Changing a minibinder against a DUF6455 protein

The target is a DUF6455 domain-containing protein from Rhodobacterales.

Target sequence: MQSYQKISRHARLVEHMADALGVDLVENLMEGVLTPEELDAAVLSCTGCPNPEGCDHWLETHDDGQAEETPDYCRNAQLFRELRALARD

Starting binder: QRPRISIEELRRIMEERAAENPRLAAMPGFVLFLQLVERRLARGPDDEEAGAKLYEIFESFWRRAQAQ

All structures and binding outcomes described here are computed predictions, not measurements.

Round 1 applies L32R/R39I/S60A to the starting binder, and predicted binding is greatly reduced. The variant cannot be placed reliably, so only the old contacts offer clues. Binder Leu32 lies against target Ala11, Val14, Leu39 and Val43, a nonpolar patch that probably suits arginine poorly. Isoleucine cannot replace Arg39's salt bridges to target Glu15 and Asp19. The starting binder remains the current lead.

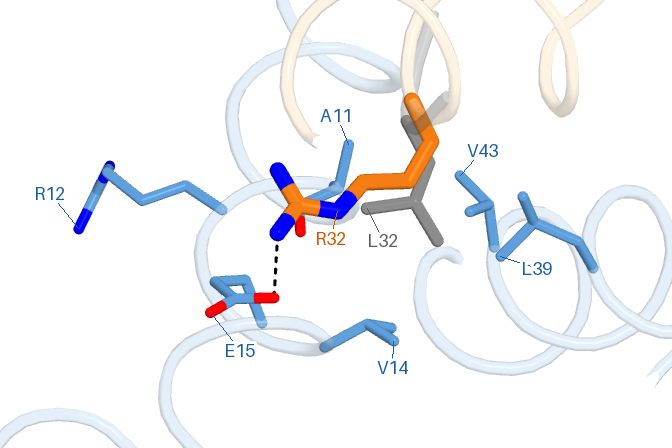
L32R beside target Ala11, Val14, Leu39 and Val43, with the old side chain gray, the new one orange and target residues blue. Only one of the repeated predictions is pictured each time, with dashes for its possible hydrogen bonds; a bond that most other predictions lack is treated as absent in the text.

Round 2 tries F33L/Q35R/S60D, which is predicted to be neutral and is not kept. Binder Arg35 trades glutamine's hydrogen bond to the backbone of target Arg12 for a salt bridge to Glu15. However, binder Leu33 loses target Leu29, and Asp60 brings a negative charge near target Glu37. Gains and losses may cancel.

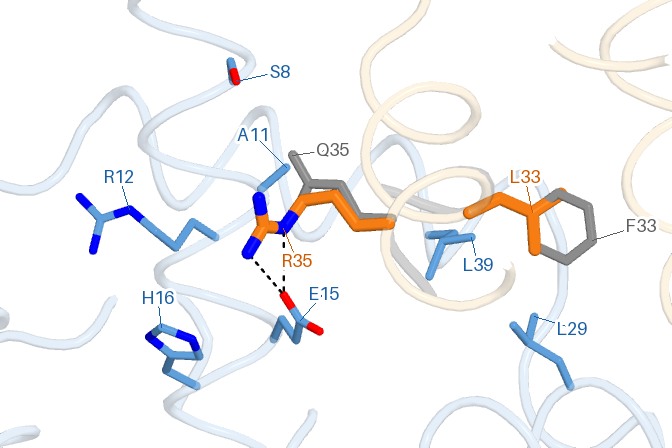
Q35R and F33L with target Arg12, Glu15, Leu29 and Leu39.

With P28W/G29H/R40V/R64Y, the round 3 design is predicted to bind far worse. No dependable complex emerges. In the current lead, Pro28 rests on target Ile7, Val43 and Leu44, while the Gly29 backbone hydrogen-bonds to target Asp40. Large rings may obstruct this close approach of the binder's third helix, and tyrosine cannot preserve Arg64's salt bridge to that aspartate.

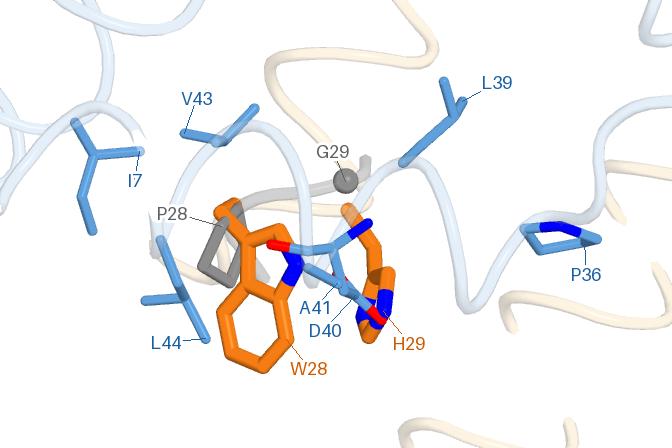
P28W and G29H, overlaid on the earlier design's pose, with target Ile7, Asp40, Val43 and Leu44.

In round 4, P28D/L32V/R40K is predicted to weaken binding sharply. Of proline's target partners, Asp28 keeps only Val43, and the shorter Val32 no longer reaches target Val14 or Val43. Binder Lys40 gains a salt bridge to target Glu27, apparently too little to repay the lost nonpolar contact.

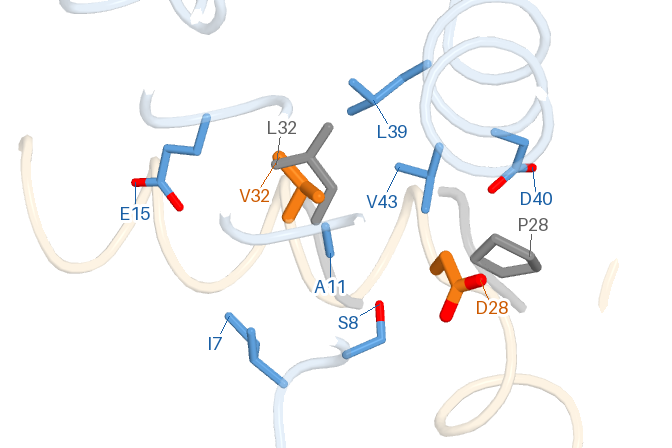
L32V and P28D with target Ile7, Ala11, Leu39 and Val43.

Round 5 introduces K53R/I57V/S60L in the binder's fourth helix, leaving predicted binding essentially unchanged. Arg53 adds a hydrogen bond to the backbone of target Met30. Val57 loses target Pro36, which binder Leu60 touches just as serine did. This stretch seems fairly tolerant, but the changes are not adopted.

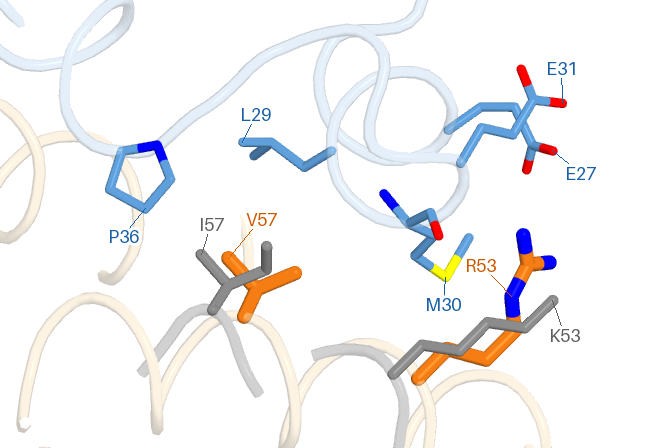
K53R and I57V with target Leu29, Met30 and Pro36.

L32K/A50Q/F61I, in round 6, is predicted to be strongly deleterious. Binder Lys32 forms a salt bridge to target Glu15 and a hydrogen bond to the Ala11 backbone, but leaves Val14. Binder Ile61 loses phenylalanine's contact with target Leu39. The new polar bonds may not offset the cost of running a charged side chain across a hydrophobic patch.

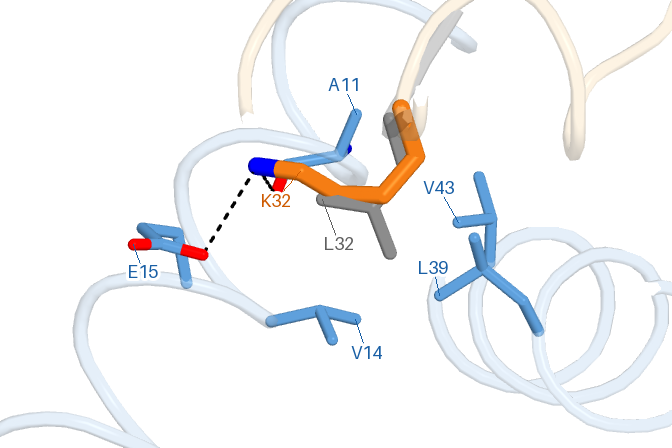
L32K with target Ala11, Val14, Glu15 and Leu39.

Round 7 makes the changes P28K/Q35G/L36G/K53Y, which are predicted to impair binding severely. Binder Lys28 loses target Ile7 and Leu44, and Tyr53 only grazes target Met30. The glycines give up the hydrogen bond to target Arg12 and nearly all contact with target Glu15, Leu25 and Val26. They may also destabilize their helix.

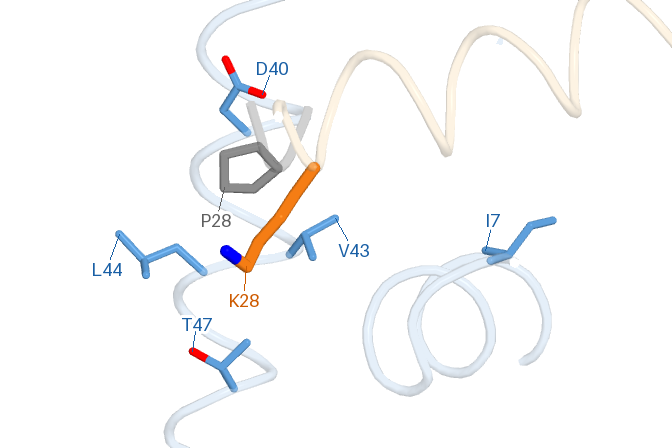
P28K with target Ile7, Val43 and Leu44.

The round 8 variant, A25F/M27H/Q35H, is predicted to bind worse. Binder Phe25 gains contact with target Tyr4, but His35 leans on target Arg12 without glutamine's hydrogen bond, and binder Pro28 slips off target Leu44. Those losses may outweigh the added aromatic contact.

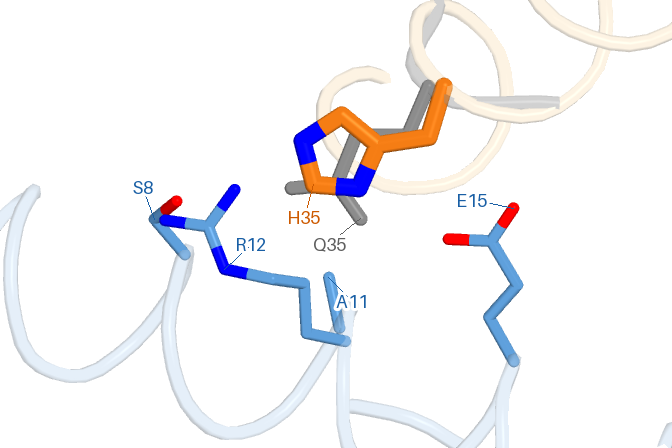
Q35H with target Ser8, Ala11, Arg12 and Glu15.

Round 9 combines L32V/F61Y/R64Q, and predicted binding is reduced. Binder Val32 again falls short of target Val14. Tyr61 hydrogen-bonds to the backbone of target Pro36 but leaves Leu39, and binder Gln64 lacks the salt bridge to target Asp40. Thinner coverage of the nonpolar patch is a plausible contributor.

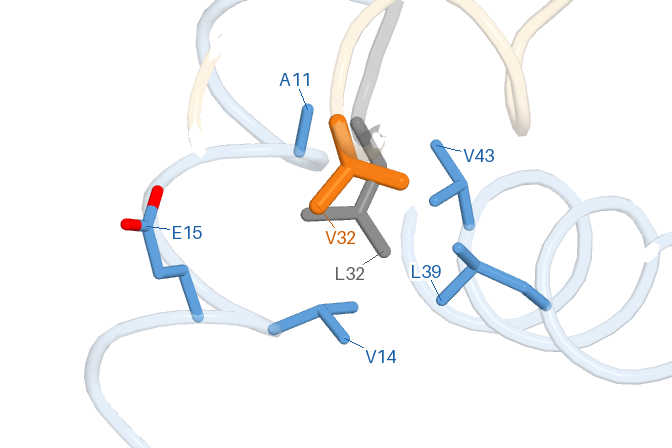
L32V with target Ala11, Val14, Leu39 and Val43.

For L32M/L36Y/R39F/L54Q, in round 10, predicted binding is much reduced. Although hydrophobic, binder Met32 misses target Val14 and Val43, and Tyr36 retains only target Val26. Phe39 forfeits both of arginine's salt bridges, while Gln54 hardly reaches target Met30. Shape and charge appear to matter here, beyond hydrophobicity alone.

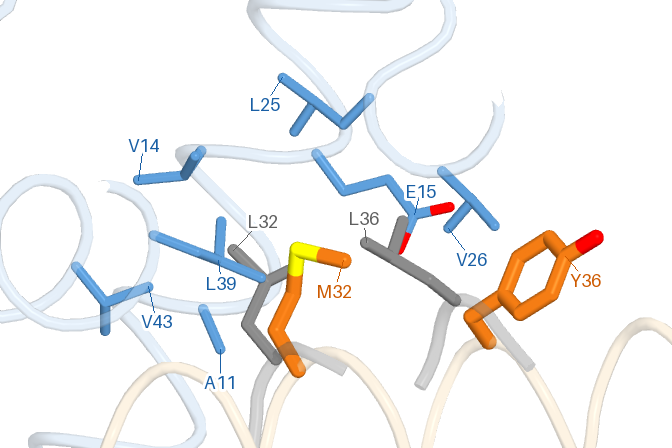
L32M and L36Y with target Val14, Leu25, Val26 and Val43.

Round 11 tries A26M/Q35R/Q66R, which is predicted to improve binding. Where alanine only brushed target Ile7, the longer Met26 reaches target Ser3 and Tyr4. Binder Arg35 lies along target Ala11 and Arg12 and pairs with Glu15, while binder Arg66 makes no lasting contact. Q35R also appeared in neutral round 2, so either its companions there masked a benefit or the gain here comes from the other changes. All three are carried forward in the current lead.

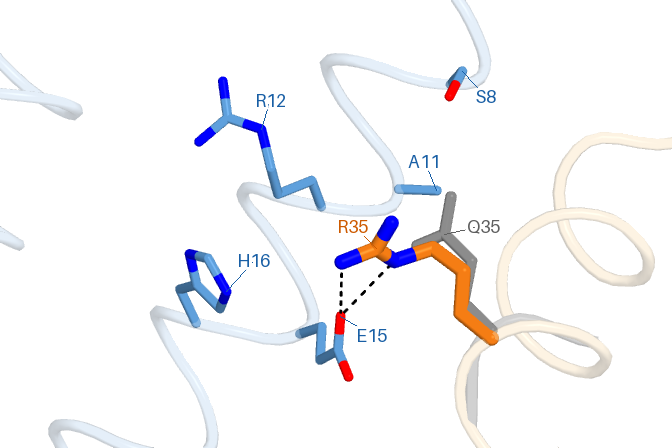
Q35R with target Ala11, Arg12 and Glu15.

Round 12 adds A25F/M26Y/F33Y/I57Y and is predicted to weaken binding. Binder Tyr57 spreads over more surface and hydrogen-bonds to the backbone of target Leu34 and Thr35. Tyr26 exchanges target Ser3 and Tyr4 for Met1 and Ile7, and binder Leu36 loses target Glu15. With so much gained, the contacts do not readily explain the result.

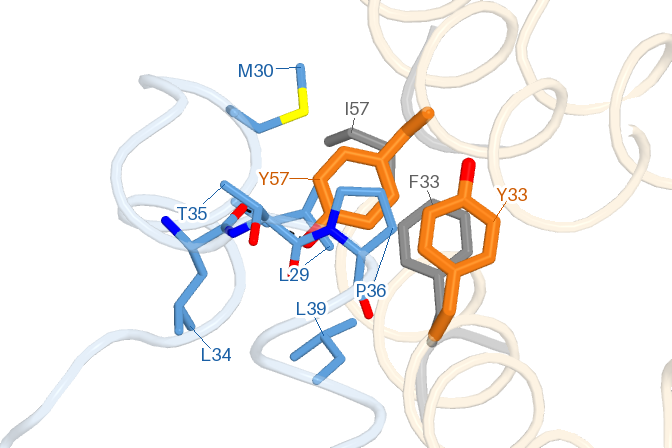
I57Y and F33Y with target Leu29, Leu34, Thr35 and Pro36.

In round 13, L32I/R35K/R39K/L54I is predicted to be deleterious. Binder Ile32 keeps leucine's partners and Lys39 keeps the salt bridges. Lys35, however, hydrogen-bonds to target Ser8 instead of pairing with Glu15, and binder Leu36 loses target Glu15 and Val26. Arginine's reach and leucine's branching may both matter, though their effects are not separated.

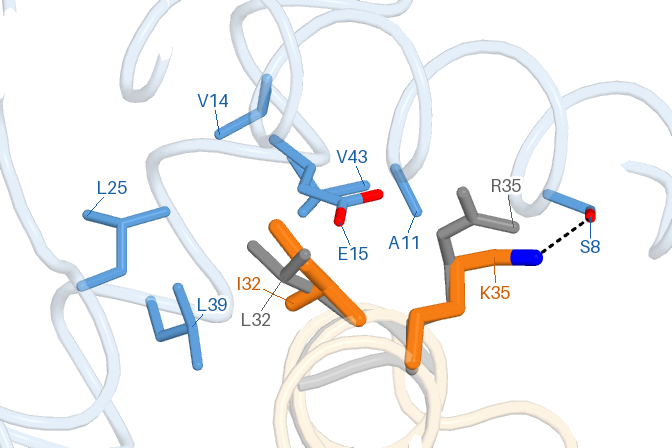
L32I and R35K with target Ser8, Ala11, Val14 and Glu15.

P28G/G29F/I57L follows in round 14 and is predicted to impair binding greatly. Binder Phe29 keeps the backbone hydrogen bond to target Asp40 and adds nonpolar contacts. Yet Gly28 loses target Val43, Leu57 disengages from target Leu29, and binder Met26 shifts from target Tyr4 toward Pro36 and Glu37. This suggests that the changes disturb the surrounding fit.

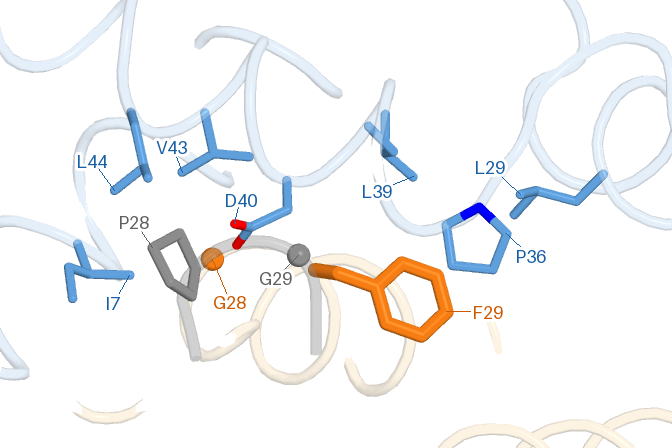
G29F and P28G with target Leu29, Pro36, Asp40 and Val43.

With R2P/S6T/S60T/R64M, the round 15 design is predicted to bind better. Binder Met64 replaces arginine's salt bridges to target Glu37 and Asp40 with packing against those residues and Pro36. Exposed salt bridges often yield little net energy, so this may be a useful exchange. Thr60 stays on target Pro36, while binder Pro2 and Thr6 are loop residues with no persistent target contact. No single change can take the credit, and all four pass into the current lead.

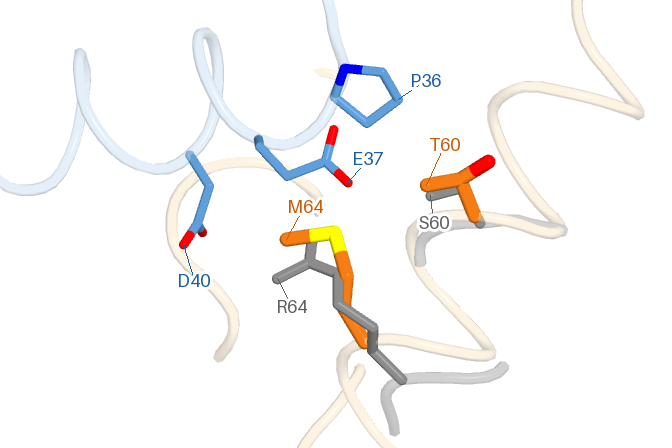
R64M and S60T with target Pro36, Glu37 and Asp40.

Round 16 applies G29R/V31I/R35E/F61K, and predicted binding is sharply reduced. Binder Arg29 gains salt bridges to target Glu37 and Asp40, and Ile31 adds target Ser8. But the charge reversal at position 35 ends the pairing with target Glu15, Lys61 loses target Leu39, and binder Leu32 withdraws from target Val14 and Glu15. Again, new salt bridges seem unable to make up for a loosened center.

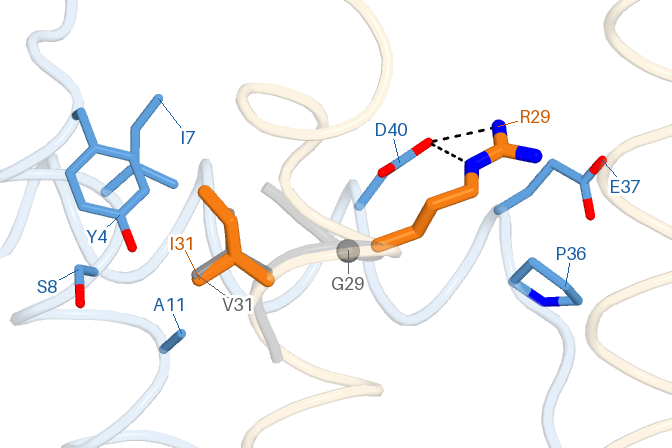
V31I and G29R with target Tyr4, Ser8, Glu37 and Asp40.

In round 17, P28S/G29D/L36P is predicted to weaken binding drastically. The variant has no trustworthy bound arrangement, so the reasons are conjecture. Binder Ser28 lacks proline's nonpolar ring, Asp29 would face the like charge of target Asp40, and proline at binder position 36 could distort the third helix.

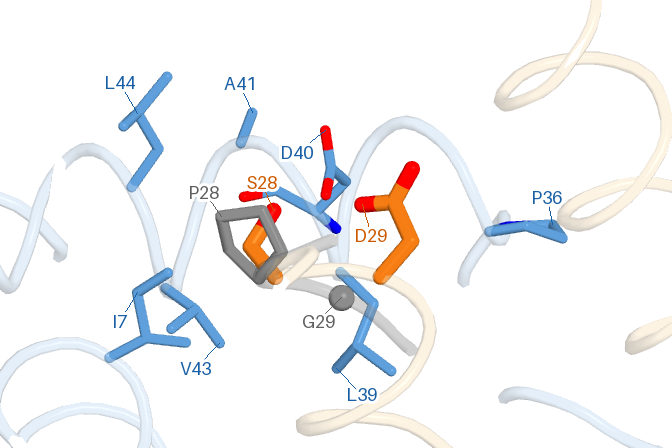
P28S and G29D, overlaid on the earlier design's pose, with target Ile7, Asp40, Val43 and Leu44.

The best design overall comes from round 15. It carries R2P/S6T/A26M/Q35R/S60T/R64M/Q66R and is predicted to bind better than the starting binder, with a confidently modelled interface.

Final binder: QPPRITIEELRRIMEERAAENPRLAMMPGFVLFLRLVERRLARGPDDEEAGAKLYEIFETFWRMARAQ

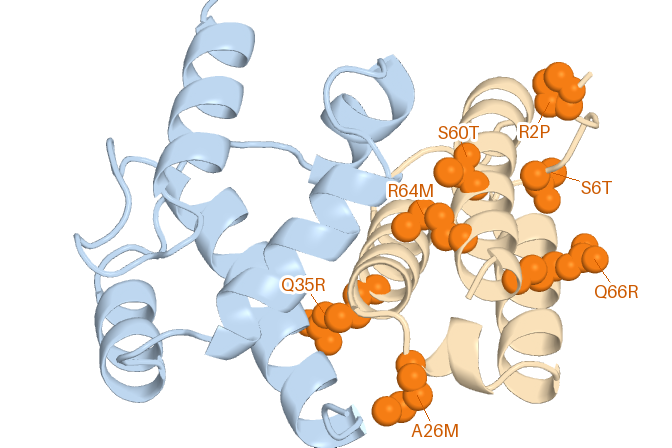
The whole final complex, with the target pale blue, the binder pale orange and side chains that differ from the start as orange spheres.

The predictions favor a binder whose third helix fits closely against the target's nonpolar surface. Leu32 covers target Ala11, Val14, Leu39 and Val43, Pro28 meets target Ile7, Val43 and Leu44, Gly29 offers its backbone to target Asp40, and Leu36 rests on target Glu15 and Leu25. Every variant replacing one of these four binder residues is predicted to bind worse, although each also carries other changes.

Around this center, the predictions favor arginines at binder positions 35 and 39, facing the acidic patch of target Glu15 and Asp19, and phenylalanine at 61 against target Pro36 and Leu39. Methionines at binder positions 26 and 64 accompany the predicted gains, while positions 53 and 60 appear more permissive. The predictions argue against bulk or charge at binder positions 28 and 29, a charged or shortened side chain at 32, helix breakers at 36, an acid at 35, and new polar bonds bought at the expense of central packing.